# Mutations in a minibinder against D,D-heptose 1,7-bisphosphate phosphatase

The target was bacterial D,D-heptose 1,7-bisphosphate phosphatase.

Target sequence: MRRALFLDRDGVINKEVNYLHKIQDFEFIEGIFETCRFFQDRNYLLIVVTNQSGIGRNIYSEDDFRILNDWMLQQFERQGVKINKVYYSPFHPKYGVGKYLHDSWCRKPNPGMLIQARDEFNINFCKSILVGDKESDIEAGLNAGVMLNVLVRSGHIINENVTKANAIIDSILGLPNFVYTLDFID

Starting binder sequence: MTLAELLIEIKKLFKSIKGKKKFNKKKYKLYIRIHSYSWRAKNEKDEKKKQEYLAKAEKLVIEAKKV

Here is the predicted structure of the unmutated complex.
Amino acid sequence: MRRALFLDRDGVINKEVNYLHKIQDFEFIEGIFETCRFFQDRNYLLIVVTNQSGIGRNIYSEDDFRILNDWMLQQFERQGVKINKVYYSPFHPKYGVGKYLHDSWCRKPNPGMLIQARDEFNINFCKSILVGDKESDIEAGLNAGVMLNVLVRSGHIINENVTKANAIIDSILGLPNFVYTLDFID
Amino acid sequence: MTLAELLIEIKKLFKSIKGKKKFNKKKYKLYIRIHSYSWRAKNEKDEKKKQEYLAKAEKLVIEAKKV
């Protein structure tokens, strides 16, 4: 079985910008490439799981998302990082338009994208990590059975007093040192 | 409890998890949370907030010993 680092995109990989869909507005968060290399070198799969309700709300298209995503993956490759898969959910249960109006199993906090990744890559959730900037990310990881669910301060404002996250760190930059001092990586 | 005392307790707790034939998932999740509070306490400049993190970690250490 494989281990995975599951990454939210917005607030973890890139700075949070509302309905980000243009390359010119995309800014990588400090330490993302180094952190990804650290886990890649330790045989973690690198998997992105992102809610993209801007698609379902007709704010940007699936083609807009694909263009930005392909560019992002190219930047990772230039930095020696292979993102193994990007999962996204275009749905919204309240504001989705047409076929996108629904409470999708794949939309976080539902675990559908994580379960799909598990089945596709034969992932052991007990040895896997999820990093998100919202409580819904943490809930998706917990619902799927991911062992280490980490909340970052680098995106949305978080409530440390009520979070179900296993851990809180300032940003993705701190993840290698946090995990190393935890003895999580065998 | 001081940070130094907490780090000793964290080390003992990990040894108690690693030394068992059957993996204790519940105790390990408590260990992760305790480690997170020690991490936050170590990096906290506000002494009052640092002591709050240490107090929360201490309560979890007590809980983890019962698991």

All structures and effects on binding were computed with a model rather than measured.

(1) F14Y/I32L was predicted to destabilize the complex relative to the starting design. Binder Y14, in helix 1, kept its contact with target D183 and reached I185, while binder L32, in helix 2, added target L148. However, binder K29 left target M147, and binder H35 lost its hydrogen bond to the target F178 backbone. The added packing may have displaced neighbouring contacts.

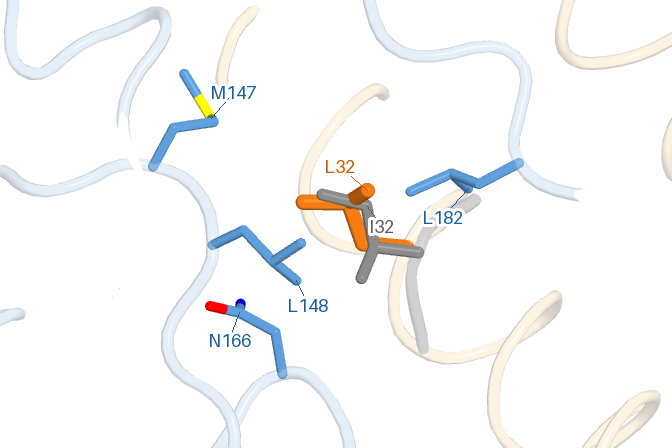
I32L beside target M147, L148, N166 and L182, with the old side chain gray, the new one orange and target residues blue. Dashes in these pictures mark polar contacts in a single prediction; the discussion ignores those that don't recur across predictions.

(2) Relative to the current lead, still the starting design, Y31W/Y53W seemed to strongly disfavor complex formation, and the model could not place the binder reliably. The tyrosines had hydrogen-bonded to the target L182 backbone and target E160, respectively. Tryptophan is larger and lacks a hydroxyl, so either mutation may have disrupted that bonding.

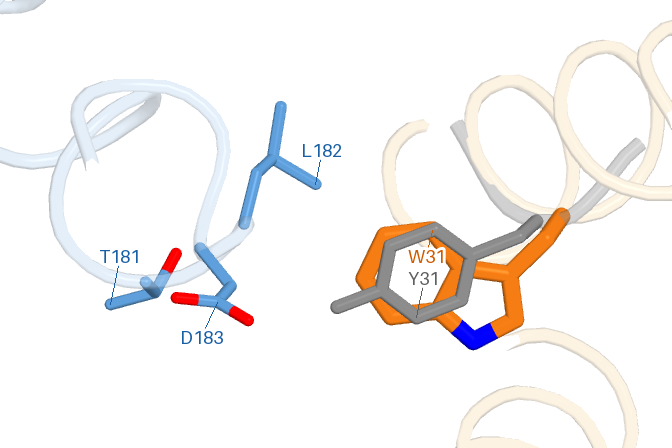
Y31W beside target T181, L182 and D183.

(3) Given H35S/W39S, the model expected greatly diminished binding and found no dependable pose. Both original helix 2 rings had rested against target F178, and binder H35 had also hydrogen-bonded to target T181. Serines were probably too small to cover this surface.

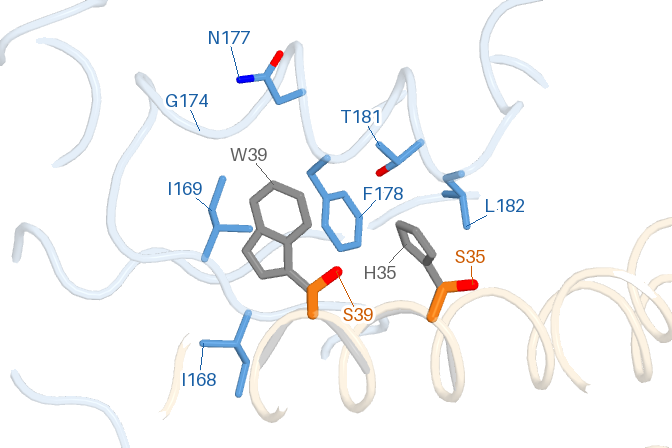
H35S/W39S overlaid on the earlier pose, near target N177, F178, T181 and L182.

(4) With Y31W/R40Y, predicted binding was severely compromised, and the binder's position was uncertain. Binder R40, in helix 2, had formed a salt bridge with target E160 and lain against I168. Tyrosine could not supply that charge, although its effect was inseparable from that of Y31W.

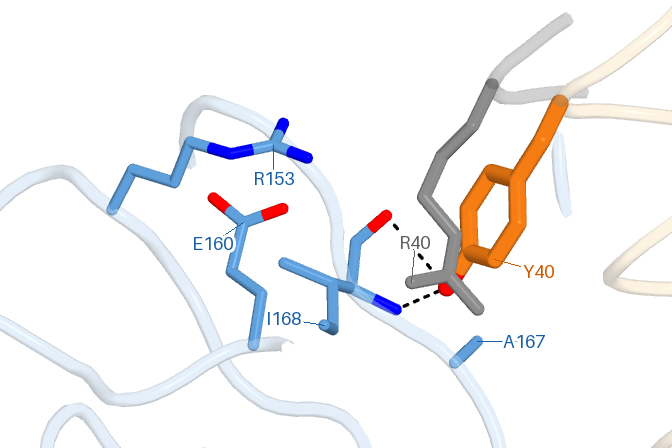
R40Y beside target R153, E160, A167 and I168.

(5) Y31W/H35M greatly destabilized the modelled complex, leaving no reliable arrangement. Binder Y31 and H35, a helical turn apart, had both touched target L182 and hydrogen-bonded to the target backbone. Methionine offered packing but no comparable hydrogen bond, which may have compounded the loss of the tyrosine hydroxyl.

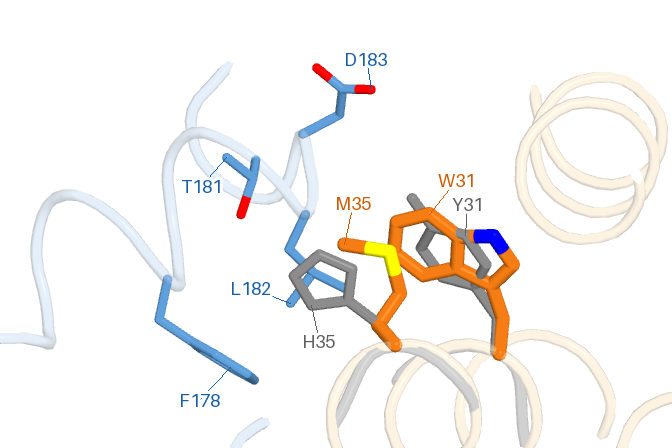
Y31W/H35M overlaid on the earlier pose, near target F178, T181, L182 and D183.

(6) Relative to the current lead, F23L/Y53K seemed to disfavor complex formation in the model. Binder loop residue F23 had packed against target M147, which leucine only grazed. In helix 3, binder K53 did not replace the tyrosine's hydrogen bond to target E160 with any lasting contact, despite its complementary charge. Binder H35 also lost its bond to the target F178 backbone.

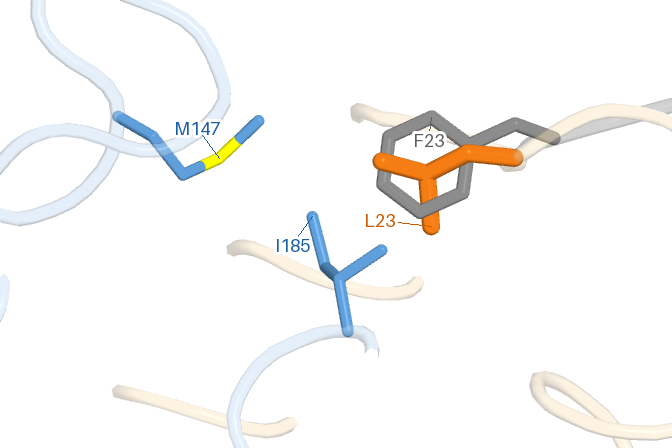
F23L beside target M147 and I185.

(7) Given F14L/R40V, the model expected much weaker binding and did not settle on a pose. Leucine removed the ring that had met target D183, and valine was short and uncharged where arginine had reached target E160. Either loss could have contributed.

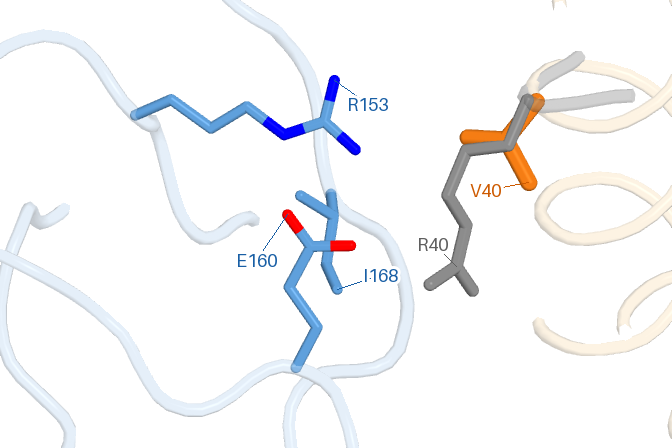
R40V beside target R153, E160 and I168.

(8) R33K/R40F was predicted to compromise binding severely, with no trustworthy placement of the binder. Lysine preserved the charge of binder R33, which had lain against target N166, whereas phenylalanine could not form a salt bridge with target E160. The latter seemed the likelier cause, but was not tested alone.

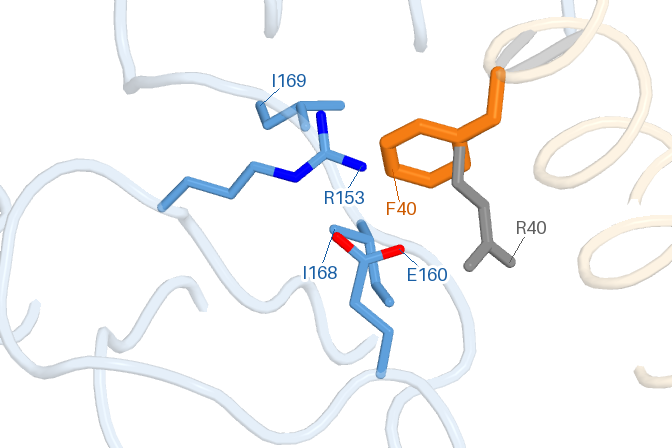
R40F overlaid on the earlier pose, near target R153, E160, I168 and I169.

(9) S36K/R40Q strongly destabilized the computed complex, and its geometry was unresolved. Binder S36, in helix 2, had fitted against target A167 and F178 while hydrogen-bonding to the I168 backbone. Lysine may have been too long for this site, and glutamine at position 40, although polar, lacked arginine's charge.

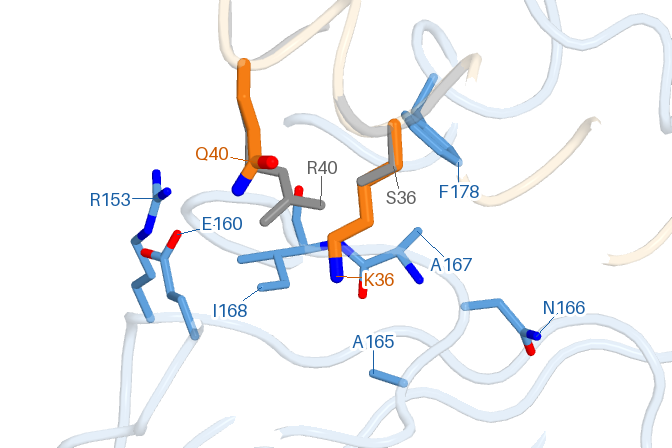
S36K/R40Q overlaid on the earlier pose, near target E160, A167, I168 and F178.

(10) Compared with the current lead, S36F/W39L appeared to make complex formation far less favorable, and no credible pose was predicted. Phenylalanine put a bulky ring where serine had bonded to the target backbone, while leucine offered less surface than tryptophan to target N177 and F178. Crowding and lost packing were both plausible causes.

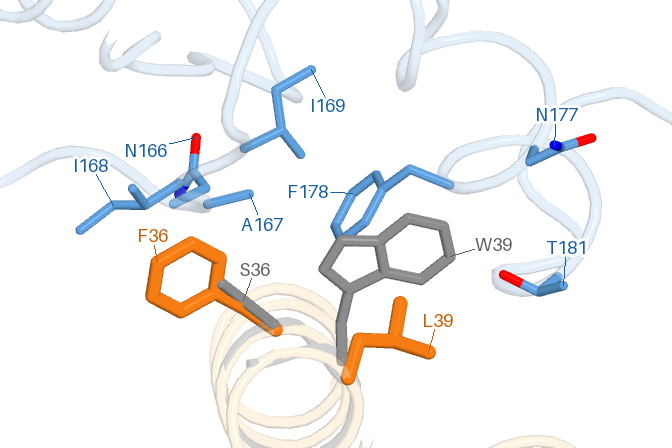
S36F/W39L overlaid on the earlier pose, near target A167, I168, N177 and F178.

(11) Given R33Q/R40H, the model expected sharply diminished binding and could not position the binder with confidence. The arginines facing target N166 and E160 both became shorter residues. Histidine, mostly uncharged at neutral pH, was probably a poor partner for the glutamate.

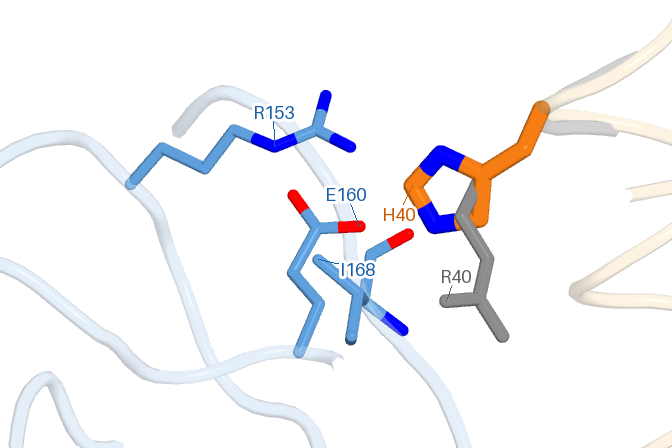
R40H overlaid on the earlier pose, near target R153, E160 and I168.

(12) With I32L/L60I, predicted binding was greatly impaired and the pose was indeterminate. Binder I32 had packed among target M147, N166 and L182, whereas binder L60, in helix 3, had made no persistent target contact. Because I32L had permitted a defined pose in trial 1, the β-branched isoleucine at position 60 may have disturbed the binder's own packing.

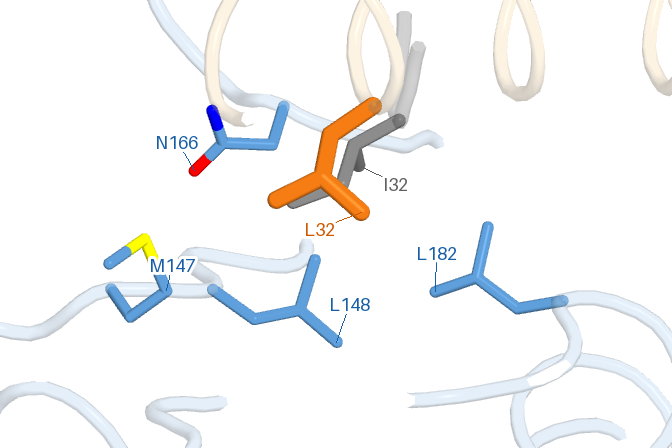
I32L beside target M147, L148, N166 and L182.

(13) N43Q/I62E was predicted to stabilize the complex, and both mutations were carried forward in the current lead. Neither binder position 43, in helix 2, nor position 62, in helix 3, engaged the target steadily before or after, so their contacts did not explain the gain. An indirect effect on helix stability or overall charge was possible.

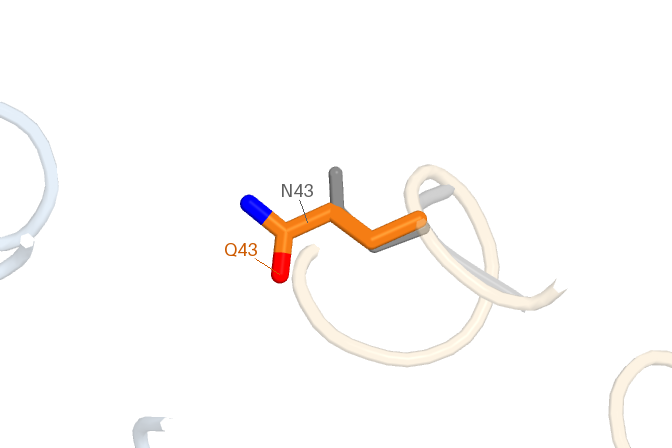
N43Q, with no target residue close enough to be drawn.

(14) Relative to the current lead, Y28F/Y53F seemed to strongly disfavor the modelled complex. Each mutation removed only a hydroxyl. Binder F28, in helix 2, still packed against target M147 and F184, but binder F53 lost the hydrogen bonds to target R153 and E160, and binder K56 lost its bond to target N161. This pattern pointed to position 53 without isolating it.

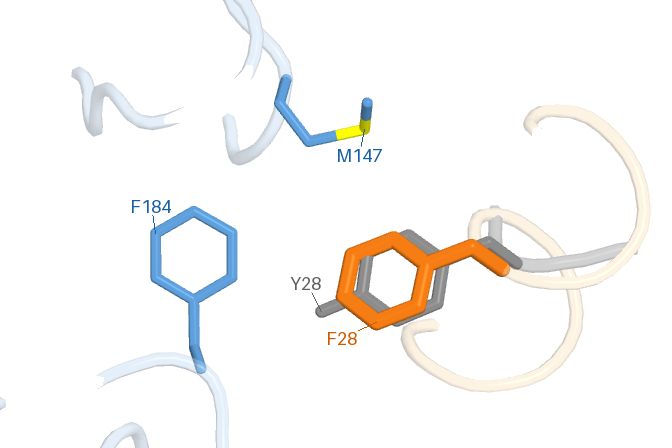
Y28F beside target M147 and F184.

(15) Given K29L/S36N, the model expected improved binding, and both mutations joined the current lead. Binder L29, in helix 2, only brushed target M147 and N166, whereas lysine had packed against M147. Binder N36 kept serine's contacts with target A167, F178 and the I168 backbone. Nearby, binder W39 exchanged packing against target N177 for a hydrogen bond. Binder F14 also gained target I185, although binder Y53 lost its bond to target E160. A subtle reseating of the binder may have produced the gain, which could not be assigned to either mutation.

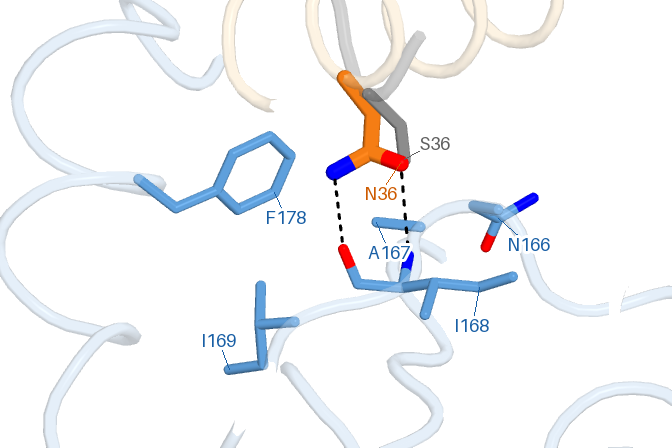
S36N beside target N166, A167, I168, I169 and F178.

(16) With Y28M/H35Y, binding was predicted to be compromised. Binder M28 retained target M147 but lost F184 and I185, including a backbone hydrogen bond to the latter. Binder Y35 preserved histidine's packing but not its bonds to target T181 and the L182 backbone, and binder W39 lost its bond to target N177. Packing alone apparently did not compensate.

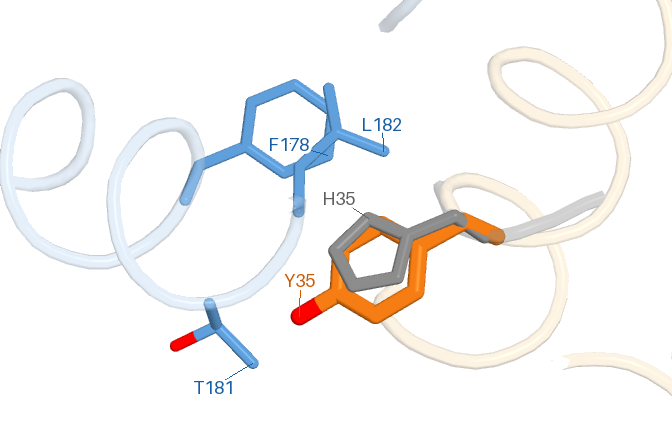
H35Y beside target F178, T181 and L182.

(17) N36G/R40E greatly destabilized the predicted complex. Binder G36 scarcely reached target A167 and F178 and lost the bond to the I168 backbone; glycine may also have loosened the helix. Binder R40 had paired with target E160 while lying near the like-charged R153, and glutamate paired with target R153 instead. That new salt bridge apparently could not offset the losses, which included hydrogen bonds to target N177 and N161.

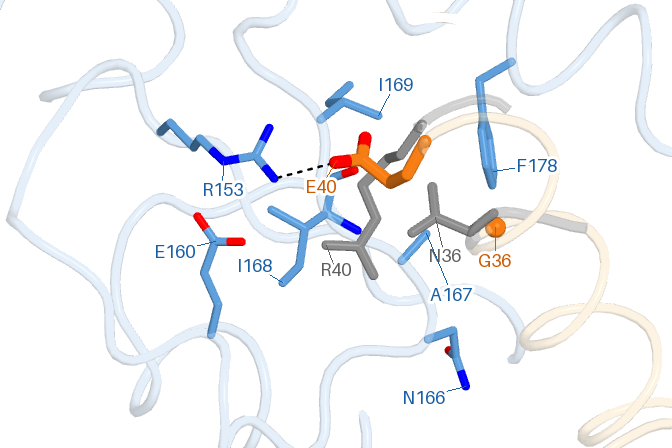
N36G/R40E beside target R153, E160, A167, I168 and F178.

The best design was that of trial 15, which carried K29L/S36N/N43Q/I62E. Its interface was modelled with confidence, and its predicted binding was far better than that of the starting design.

Final binder sequence: MTLAELLIEIKKLFKSIKGKKKFNKKKYLLYIRIHNYSWRAKQEKDEKKKQEYLAKAEKLVEEAKKV

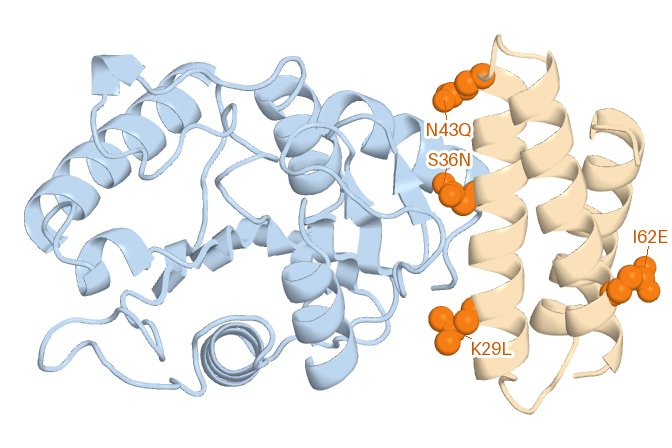
The final complex, with the target pale blue, the binder pale orange and side chains that differ from the start as orange spheres.

Overall, the predictions favored a binder whose helix 2 combined close packing with hydrogen bonds to the target backbone. Aromatic F14, F23 and Y28 of the binder covered the target patch formed by M147 and D183 to I185. Binder Y31, I32, H35 and W39 packed around target F178 and L182, with the rings also supplying hydrogen bonds. Position 36 suited a compact polar residue able to bond to the target I168 backbone. At the polar edge, the favored arrangement paired binder R40 with target E160, the binder Y53 hydroxyl with target R153, and binder K56 with target N161. Although mutations were only tested in pairs, the predictions argued against replacing R40 or Y53, shrinking the aromatic residues, exchanging H35, introducing tryptophan at position 31 or leucine at 32, and placing glycine or a bulky residue at 36.